# Tuning an antibody Fv against an anti-sigma factor antagonist

The target is an anti-sigma factor antagonist from Desulfovibrionaceae.

Target sequence: MQAGLELVTEKRGQAIVLHPMGRLDNATATAFQQGVERVLAMGETRIVVDLAGLEYISSAGMRALLALAMQLRSRPQGAVAFARPAGMVQDVLKLAGFHQMFTIHATLEDALQG

Starting Fv, numbered sequentially along each chain: VH: EVQLVQSGAEVKKPGASVKVSCKASGYTFTNSWMYWVRQAPGQGLEWIGEIDPPYGDKNFNEKFKSRATLTVDTSTSTAYLELSSLRSEDTAVYYCARGYEYAYWGQGTLVTVSS VL: DIQMTQSPSSLSASVGDRVTITCKASQNVMAVLAWFQQKPGKAPKGLIRSASTLLSGVPSRFSGSGSGTDFTLTISSLQPEDFATYYCQQLAYVPGTFGQGTKVEIK

Structure prediction before any mutation:
């Protein structure tokens, strides 16, 4: 596990929570996608992405989040929610209109209830 | 006031290179991605690539990837497109545009490639 | 590459008419779709981002709708200054492809 991105996963009820920590960019997007694919291969259909540990997101990182959402929408009963963006990540997501495409929750508890 | 001011028109011969600058002002340069687009005479718009200023993350249209170089200078809030091995079909107006809002485009830089 | 196909390629309409331009993506781009206006000799100007969000300073007669693959730009009451070419663009995938454009002519 090296600089850039660490992806922590945990099961909470019927959802899997993903905790990307560090940077989501060209150098780390593949590792994020591979981590997502492992979770989806276990048959999970409800994913919550906790953005509290994400310090930076590039255009490639944004597309990686979009790809996750598309993968889940192609699955029966697939669902994705996002929680706790902060700092520049929150600013970038707002400027990109991400909040108009996805539900972004202020707390992890709200994301898990939805 | 957000402004994107581009360098002036260029006339080049086939095989040469051109470097177009785009100086940004009126916003936080490191919080917004920069796109490069071109438009050949009488044609539609063509996406060349993008660059993310803080760390220089880049993505390209594969058509240009071997010939295009995107850079930024955060100390002057300036983005650069360099296109090498120019051909006559590279004759176009080249635009920079600010990331997600796309409300702000540079005025364009005409690059003419002729023998 | 994602193909973006606009319809119609051109149209003529009178001041006050409702104008509808469509844009179809060759695959799902969600709502990552923008609309632009370009007048002859000028740089493009952004109208709409995220399929339906009107940009600052754009008249309220412009609206956008759609998601996935099918998108629409509507001008509710055409004005003389709306003579221009209109483009859609997706940014969900690299490269961020544009439609071929729709020229709107005022009768």
């Amino acid at each position: 596990m090296q600089a850039g991105l660490e992806l922590v996963t945990e099961k909470r009820g019927q959802a899997i929570v993903l905790h990307p920590m560090g940077r989501l960019d060209n150098a780390t997007a593949t590792a994020f996608q591979q981590g997502v694919e492992r979770v989806l291969a276990m048959g999970e259909t409800r994913i919550v992405v906790d953005l509290a540990g994400l310090e930076y997101i590039s255009s490639a990182g944004m597309r990686a989040l979009l790809a996750l959402a598309m993968q889940l929408r192609s699955r029966p009963q697939g669902a994705v929610a996002f929680a706790r963006p902060a700092g520049m990540v929150q600013d970038v997501l707002k400027l990109a209109g991400f909040h108009q495409m996805f539900t972004i929750h202020a707390t992890l508890e709200d994301a898990l209830q939805g | 006031e957000v402004q994107l001011v581009q360098s002036g028109a260029e006339v080049k011969k086939p095989g040469a290179s051109v470097k177009v600058s785009c100086k940004a002002s009126g916003y936080t340069f490191t919080n917004s991605w920069m796109y490069w687009v071109r438009q050949a005479p009488g044609q539609g718009l063509e996406w060349i690539g993008e660059i993310d200023p803080p760390y220089g993350d880049k993505n390209f249209n594969e058509k240009f990837k071997s010939r295009a170089t995107l850079t930024v200078d955060t100390s002057t809030s300036t983005a650069y497109l360099e296109l090498s091995s120019l051909r006559s079909e590279d004759t176009a107006v080249y635009y920079c545009a600010r990331g997600y809002e796309y409300a702000y485009w540079g005025q364009g830089t005409l690059v003419t490639v002729s023998s | 590459d994602i193909q973006m196909t606009q319809s119609p390629s051109s149209l003529s309409a009178s001041v006050g008419d409702r104008v509808t331009i469509t844009c179809k993506a060759s695959q799902n781009v969600m709502a990552v779709l923008a609309w632009f206006q370009q007048k002859p000799g000028k740089a493009p100007k952004g109208l709409i981002r995220s399929a339906s969000t009107l940009l600052s300073g754009v008249p309220s007669r412009f609206s956008g709708s759609g998601s996935g693959t099918d998108f629409t730009l509507t001008i509710s009451s055409l004005q003389p200054e709306d003579f221009a070419t209109y483009y859609c663009q997706q940014l969900a995938y690299v490269p961020g492809t544009f439609g071929q454009g729709t020229k709107v002519e005022i009768k």

Every structure here is a prediction, and every effect on binding comes from a computed assessment of the interface, not from an experiment.

## Heavy-chain Asn31Ala

Heavy-chain Asn31, in CDR-H1, only grazes target Asp91, Val92 and Leu95. What happens when it shrinks to alanine?

The swap is predicted to impair binding, so the starting design remains the reference, the best design so far. The mutant cannot be placed reliably on the target. A polar amide may suit the neighbourhood of target Asp91, but such faint contacts do not explain the loss.

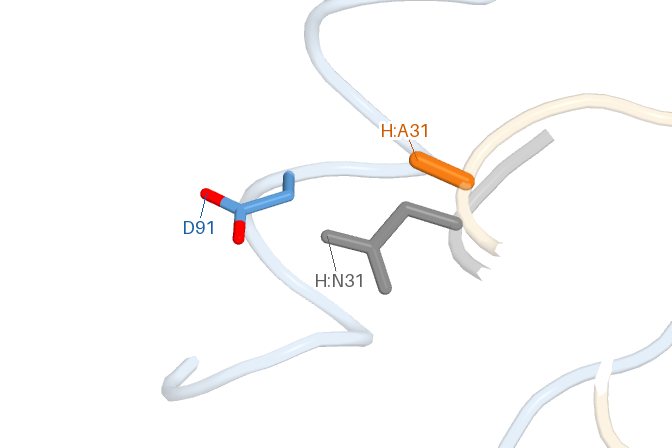
Heavy-chain Asn31Ala beside target Asp91, with the old side chain gray, the new one orange and the target blue. Here and below, any dashes link polar atoms that lie close in one sampled model; the text counts only contacts that most of the models share.

## Light-chain Met30Ile

In CDR-L1, light-chain Met30 rests against target Met70, Arg73 and Phe102. How does isoleucine fare there?

It scores below the reference and yields no dependable model of the complex. Both residues are hydrophobic, so shape probably matters: flexible methionine can reach where a shorter, branched side chain may not.

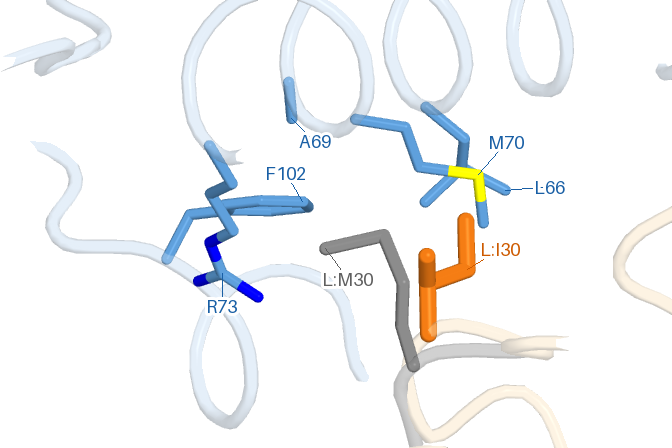
Light-chain Met30Ile, overlaid on the reference pose, near target Met70, Arg73 and Phe102.

## Light-chain Thr53Ser

Light-chain Thr53, in CDR-L2, hydrogen-bonds to target Gln100. What does serine, one methyl group smaller, do here?

The swap is predicted to improve binding, and this mutant becomes the reference. Serine keeps the bond, while heavy-chain Asn31 gains contact with target Met88 and heavy-chain Asn59 bonds to target Asn26. Losing the methyl may let the Fv settle differently, though the local contacts reveal no cause.

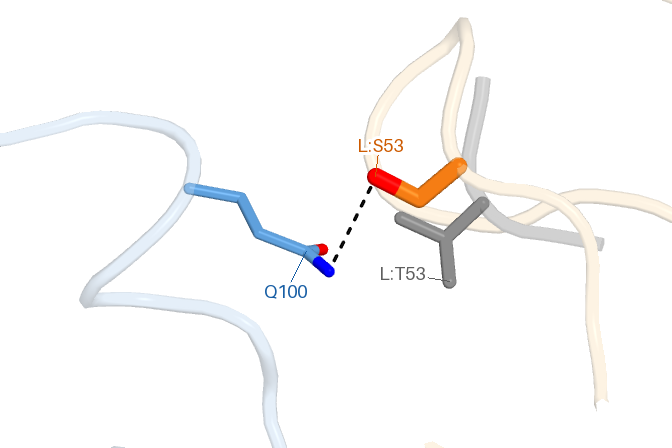
Light-chain Thr53Ser beside target Gln100.

## Heavy-chain Asp57Phe and light-chain Val29Phe

Heavy-chain Asp57, in CDR-H2, hydrogen-bonds to target Asn26 and Ser58, close to the like charge of target Asp25. Light-chain Val29, in CDR-L1, brushes target Met70. What if both become phenylalanine?

The mutant scores far below the reference, with no trustworthy placement. Phenylalanine removes the charge repulsion but cannot make aspartate's side-chain hydrogen bonds, and the other ring may crowd CDR-L1. Either swap could be responsible.

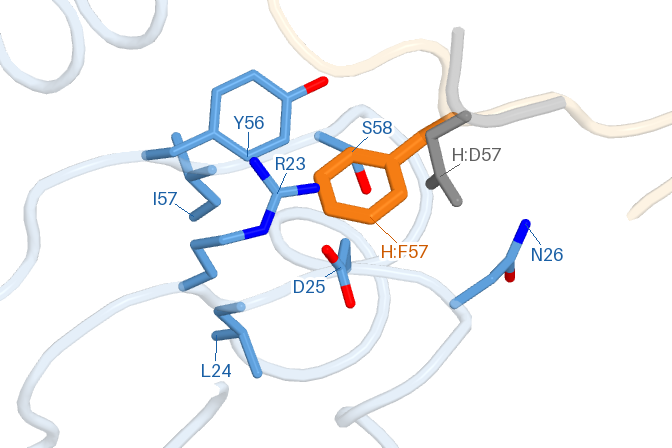
Heavy-chain Asp57Phe, overlaid on the reference pose, near target Asp25, Asn26 and Ser58.

## Heavy-chain Glu101Ile and light-chain Ala92His

Heavy-chain Glu101, in CDR-H3, lies against target Leu95, and light-chain Ala92, in CDR-L3, just reaches target Arg63 and Met70. How do isoleucine and histidine, respectively, compare?

Together they are predicted to impair binding severely, and the bound arrangement is uncertain. Histidine's polar ring may fit poorly near target Arg63, or CDR-H3 may depend on its glutamate.

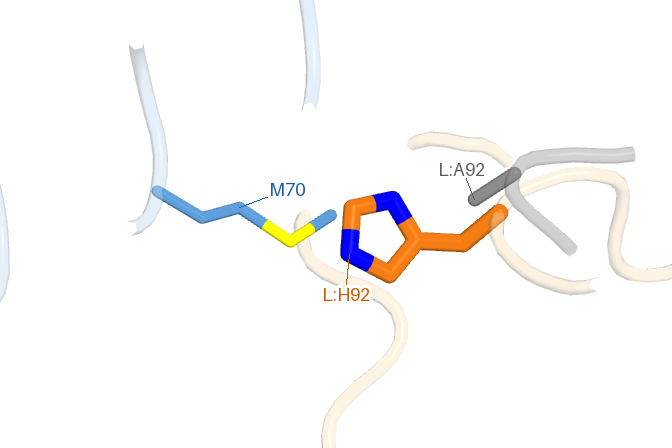
Light-chain Ala92His, overlaid on the reference pose, beside target Met70.

## Heavy-chain Trp33Phe and Asp52Thr, light-chain Ala92Met

Heavy-chain Trp33, in CDR-H1, covers target Ile57, Ser58, Ser59, Met62 and Val92. Heavy-chain Asp52, in CDR-H2, bonds to target Tyr56 and Ser59, while light-chain Ala92 skims target Arg63 and Met70. What follows when they become phenylalanine, threonine and methionine?

This mutant scores above the reference and replaces it. Heavy-chain Phe33 keeps the ring contacts except target Ile57, and heavy-chain Thr52 keeps the backbone bonds but loses the one to the target's Ser59 side chain. Light-chain Met92 now meets target Leu66 and Met70, and light-chain Asn28 also reaches that methionine. Better coverage of this hydrophobic patch is a plausible reason, but no swap can be credited alone.

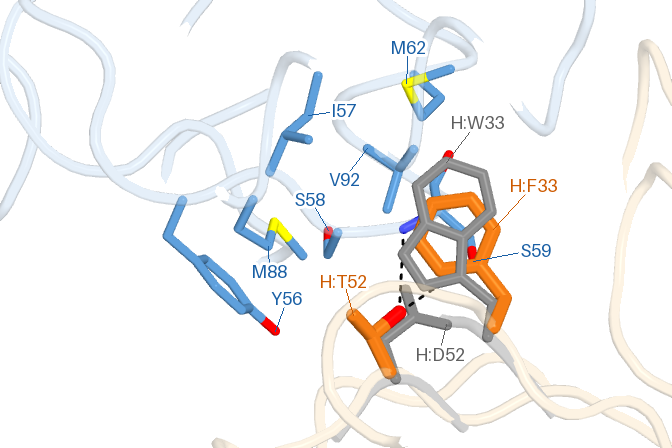
Heavy-chain Trp33Phe and Asp52Thr among target Tyr56, Ser58, Ser59, Met62 and Val92.

## Light-chain Ala31Ile and Ser53Tyr

Light-chain Ala31, in CDR-L1, touches target Met101, and light-chain Ser53 bonds to target Gln100. What comes of enlarging them to isoleucine and tyrosine?

The pair is predicted to impair binding. Both keep their partners, with tyrosine bonding to the backbone of target Gln100. However, light-chain Asn28, Val32 and Arg49 lose their respective contacts with target Met70, Met101 and Leu95, suggesting that the extra bulk pushes the light chain away.

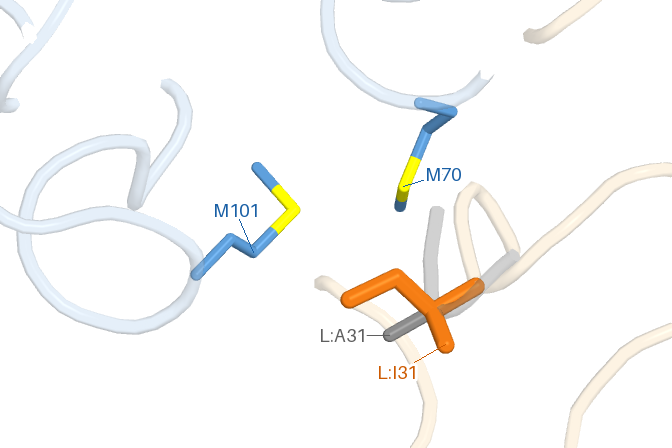
Light-chain Ala31Ile near target Met70 and Met101.

## Heavy-chain Pro54Met and Tyr55Phe, light-chain Asn28Asp

In CDR-H2, heavy-chain Pro54 grazes target Tyr56, and heavy-chain Tyr55 leans on target Arg23 and Tyr56. Light-chain Asn28, in CDR-L1, contacts target Met70. How do methionine, phenylalanine and aspartate fare in their places?

The mutant scores far below the reference and has no reliable bound model. Losing proline may loosen the loop, the tyrosine hydroxyl may matter, or a charge may be unwelcome beside target Met70. These possibilities cannot be separated here.

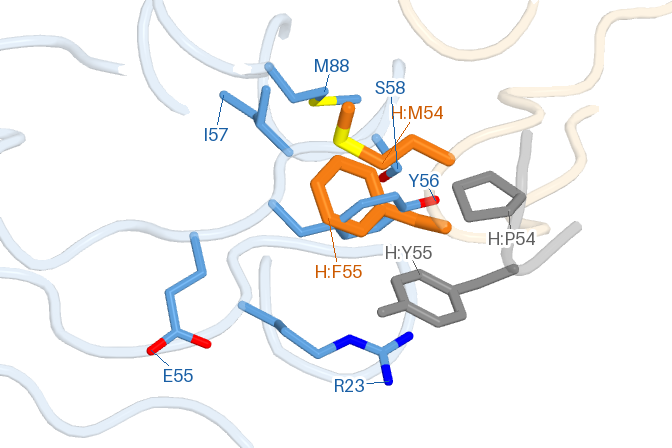
Heavy-chain Pro54Met and Tyr55Phe, overlaid on the reference pose, near target Arg23 and Tyr56.

## Light-chain Asn28Gly

What if light-chain Asn28, which rests on target Met70, alone becomes glycine?

Removing the side chain is predicted to impair binding. Glycine hardly reaches target Met70, so the cost probably comes from lost packing, a floppier CDR-L1, or both.

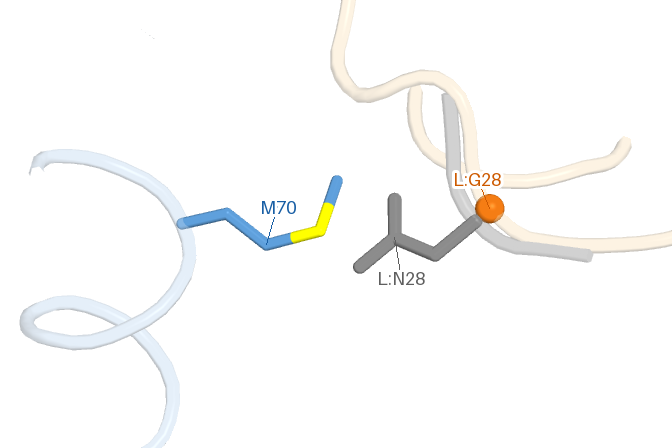
Light-chain Asn28Gly beside target Met70.

## Heavy-chain Tyr55Ser and Lys58Asn, light-chain Ala31Gly

Heavy-chain Tyr55 contacts target Arg23 and Tyr56, heavy-chain Lys58 in the same loop bonds through its backbone to target Asn26, and light-chain Ala31 touches target Met101. What do the smaller serine, asparagine and glycine bring?

The combination scores below the reference. Heavy-chain Ser55 bonds to target Tyr56 but gives up target Arg23, heavy-chain Asn58 keeps the backbone bond, and light-chain Gly31 has no lasting contact. Heavy-chain Tyr35 gains a bond to target Ser59, while light-chain Leu91 loses its bond to target Arg63. The lost contacts seem to outweigh the new ones.

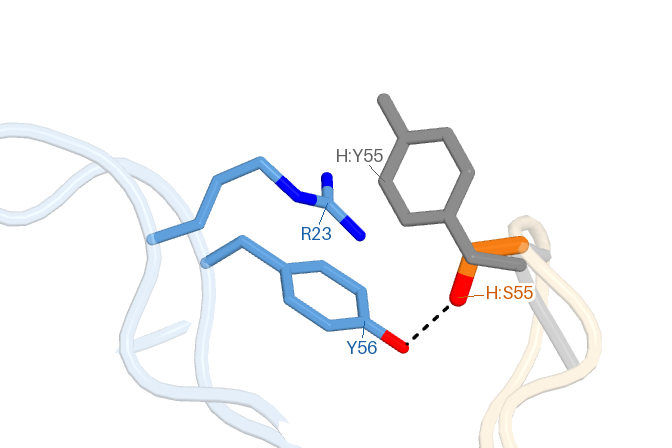
Heavy-chain Tyr55Ser with target Arg23 and Tyr56.

## Heavy-chain Thr52Asn, light-chain Asn28Asp and Met92Trp

Heavy-chain Thr52 engages target Tyr56, Ser58 and Ser59. Light-chain Asn28 touches target Met70, and light-chain Met92 spans target Leu66 and Met70. What happens with asparagine, aspartate and tryptophan, respectively?

These swaps are predicted to impair binding greatly, and the modelled Fv sits differently on the target. Light-chain Trp92 lands among target Gln90, Leu93, Lys94, His99 and Ile104, heavy-chain Asn52 brushes target Arg73 and Met101, and light-chain Asp28 has no stable partner. Tryptophan may be too large for the original site, although the other swaps could contribute.

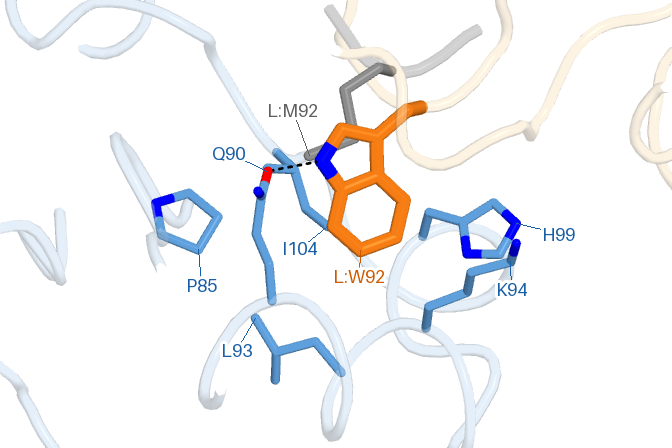
Light-chain Met92Trp, with the reference superimposed on the mutant, near target Gln90, Leu93, Lys94 and His99.

## Heavy-chain Ser32Ala and Tyr100Trp

Heavy-chain Ser32, in CDR-H1, skims target Val92 and Leu95, and heavy-chain Tyr100, in CDR-H3, sits against target Ala96. How do alanine and tryptophan compare?

The pair is predicted to improve binding and is carried into a new reference. Heavy-chain Ala32 stays marginal, whereas heavy-chain Trp100 bonds to target Ser59 and spreads across target Met62, Arg63, Leu66 and Ala96. Heavy-chain Asp57 also rearranges its contacts, gaining a bond to target Asn26. The broad indole, with its NH donor, probably fills space between target helices, though it is not tested alone.

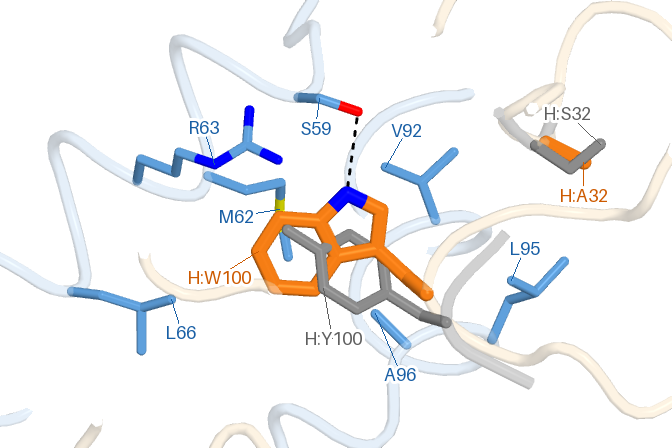
Heavy-chain Tyr100Trp and Ser32Ala among target Ser59, Met62, Arg63, Leu66, Leu95 and Ala96.

## Heavy-chain Glu50Val

Heavy-chain Glu50, in CDR-H2, forms a salt bridge with target Arg63 and a hydrogen bond with target Ser59. What is the effect of valine?

This single swap scores far below the reference, leaving no credible placement. Valine's side chain can make neither interaction, so it probably leaves these polar target groups short of a partner.

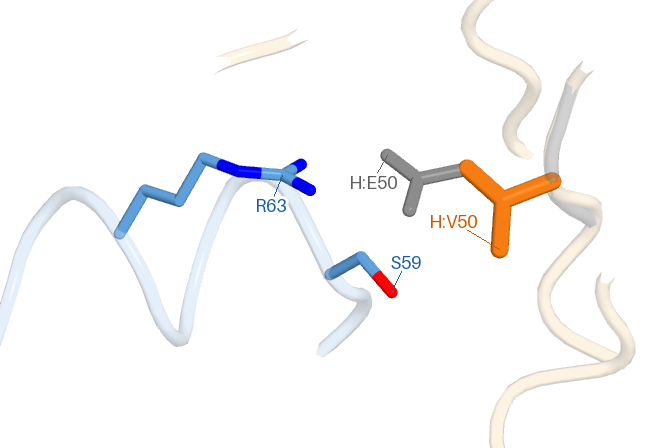
Heavy-chain Glu50Val, overlaid on the reference pose, beside target Ser59 and Arg63.

## Heavy-chain Arg98Leu

At the base of CDR-H3, heavy-chain Arg98 contacts target Leu95. How does leucine do there?

The mutant scores about level with the reference, which is retained. Leucine makes no persistent contact and heavy-chain Asn31 loses target Met88, but light-chain Ser50 gains a bond to target Gln100. The arginine contact may be minor, or the changes may cancel.

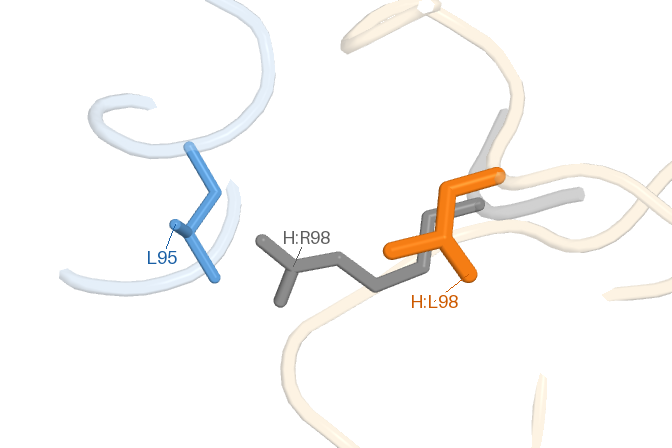
Heavy-chain Arg98Leu near target Leu95.

## Light-chain Leu91Ala and Met92Phe

In CDR-L3, light-chain Leu91 bonds through its backbone to target Arg63, and light-chain Met92 lies on target Leu66 and Met70. What if the first shrinks to alanine and the second becomes phenylalanine?

The result scores below the reference. Those contacts survive, and light-chain Phe92 adds a backbone bond to target Arg63. Yet heavy-chain Asp57 and Trp100 lose bonds to target Asn26 and Ser59, respectively, and heavy-chain Glu101 leaves target Leu95. Reshaping CDR-L3 may disturb how the heavy chain sits.

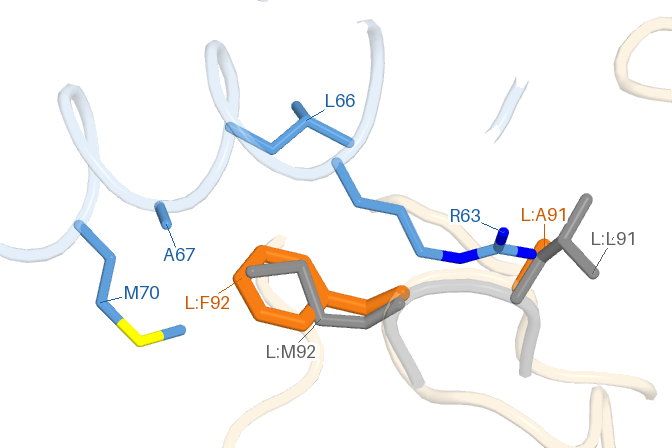
Light-chain Leu91Ala and Met92Phe with target Arg63, Leu66, Ala67 and Met70.

## Heavy-chain Thr52Gly

Heavy-chain Thr52 touches target Ser58 and hydrogen-bonds with target Tyr56 and Ser59. What does glycine change?

Predicted binding is essentially unchanged, and the reference stands. Glycine only grazes target Tyr56. Heavy-chain Phe33 trades target Met62 for Met88, heavy-chain Asp57 shifts from target Asp25 and Asn26 toward Tyr56, and light-chain Met30 gains target Ala69. These adjustments may compensate for the missing threonine.

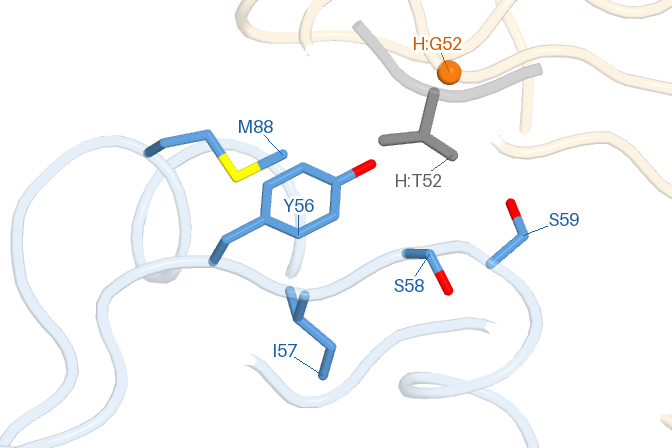
Heavy-chain Thr52Gly near target Tyr56, Ser58 and Ser59.

## The final design and what the target favors

The best design carries heavy-chain Ser32Ala, Trp33Phe, Asp52Thr and Tyr100Trp with light-chain Thr53Ser and Ala92Met. It scores far above the start, and its interface is predicted with confidence.

Final sequence: VH: EVQLVQSGAEVKKPGASVKVSCKASGYTFTNAFMYWVRQAPGQGLEWIGEITPPYGDKNFNEKFKSRATLTVDTSTSTAYLELSSLRSEDTAVYYCARGWEYAYWGQGTLVTVSS VL: DIQMTQSPSSLSASVGDRVTITCKASQNVMAVLAWFQQKPGKAPKGLIRSASSLLSGVPSRFSGSGSGTDFTLTISSLQPEDFATYYCQQLMYVPGTFGQGTKVEIK

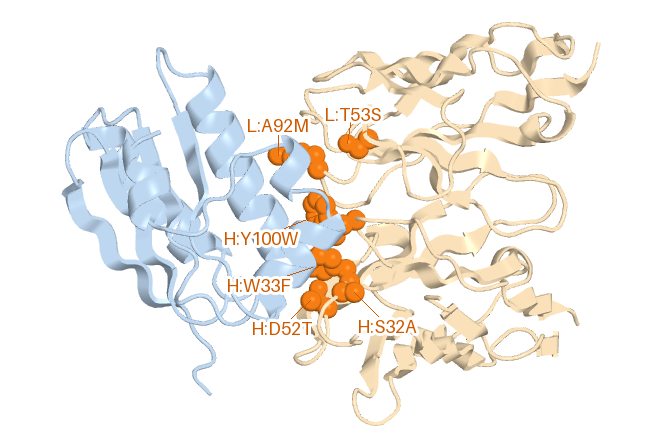
The final complex, with the target pale blue, the binder pale orange and the side chains that differ from the start as orange spheres.

The predictions favor a polar anchor surrounded by well-fitted hydrophobic side chains. At the centre, acidic heavy-chain Glu50 pairs with target Ser59 and Arg63, while aromatic heavy-chain Phe33 and Trp100 cover the surface around target Met62. Flexible methionines at light-chain positions 30 and 92 suit the patch around target Met70. Apart from light-chain Met30, these hydrophobic residues arrive in combined swaps, so their individual worth is inferred.

Toward the rim, the models favor polar heavy-chain Asn31 and Asp57, aromatic heavy-chain Tyr55, light-chain Asn28, and small light-chain Ala31 and Ser53 facing target Met101 and Gln100. Heavy-chain positions 52 and 98 appear more forgiving.

The predictions argue against removing the salt bridge, putting branched isoleucine at light-chain position 30, or trimming away the rim asparagines. Combined swaps also caution against rings at light-chain position 92 and extra bulk at light-chain positions 31 and 53, where a local contact gained can come with several lost elsewhere.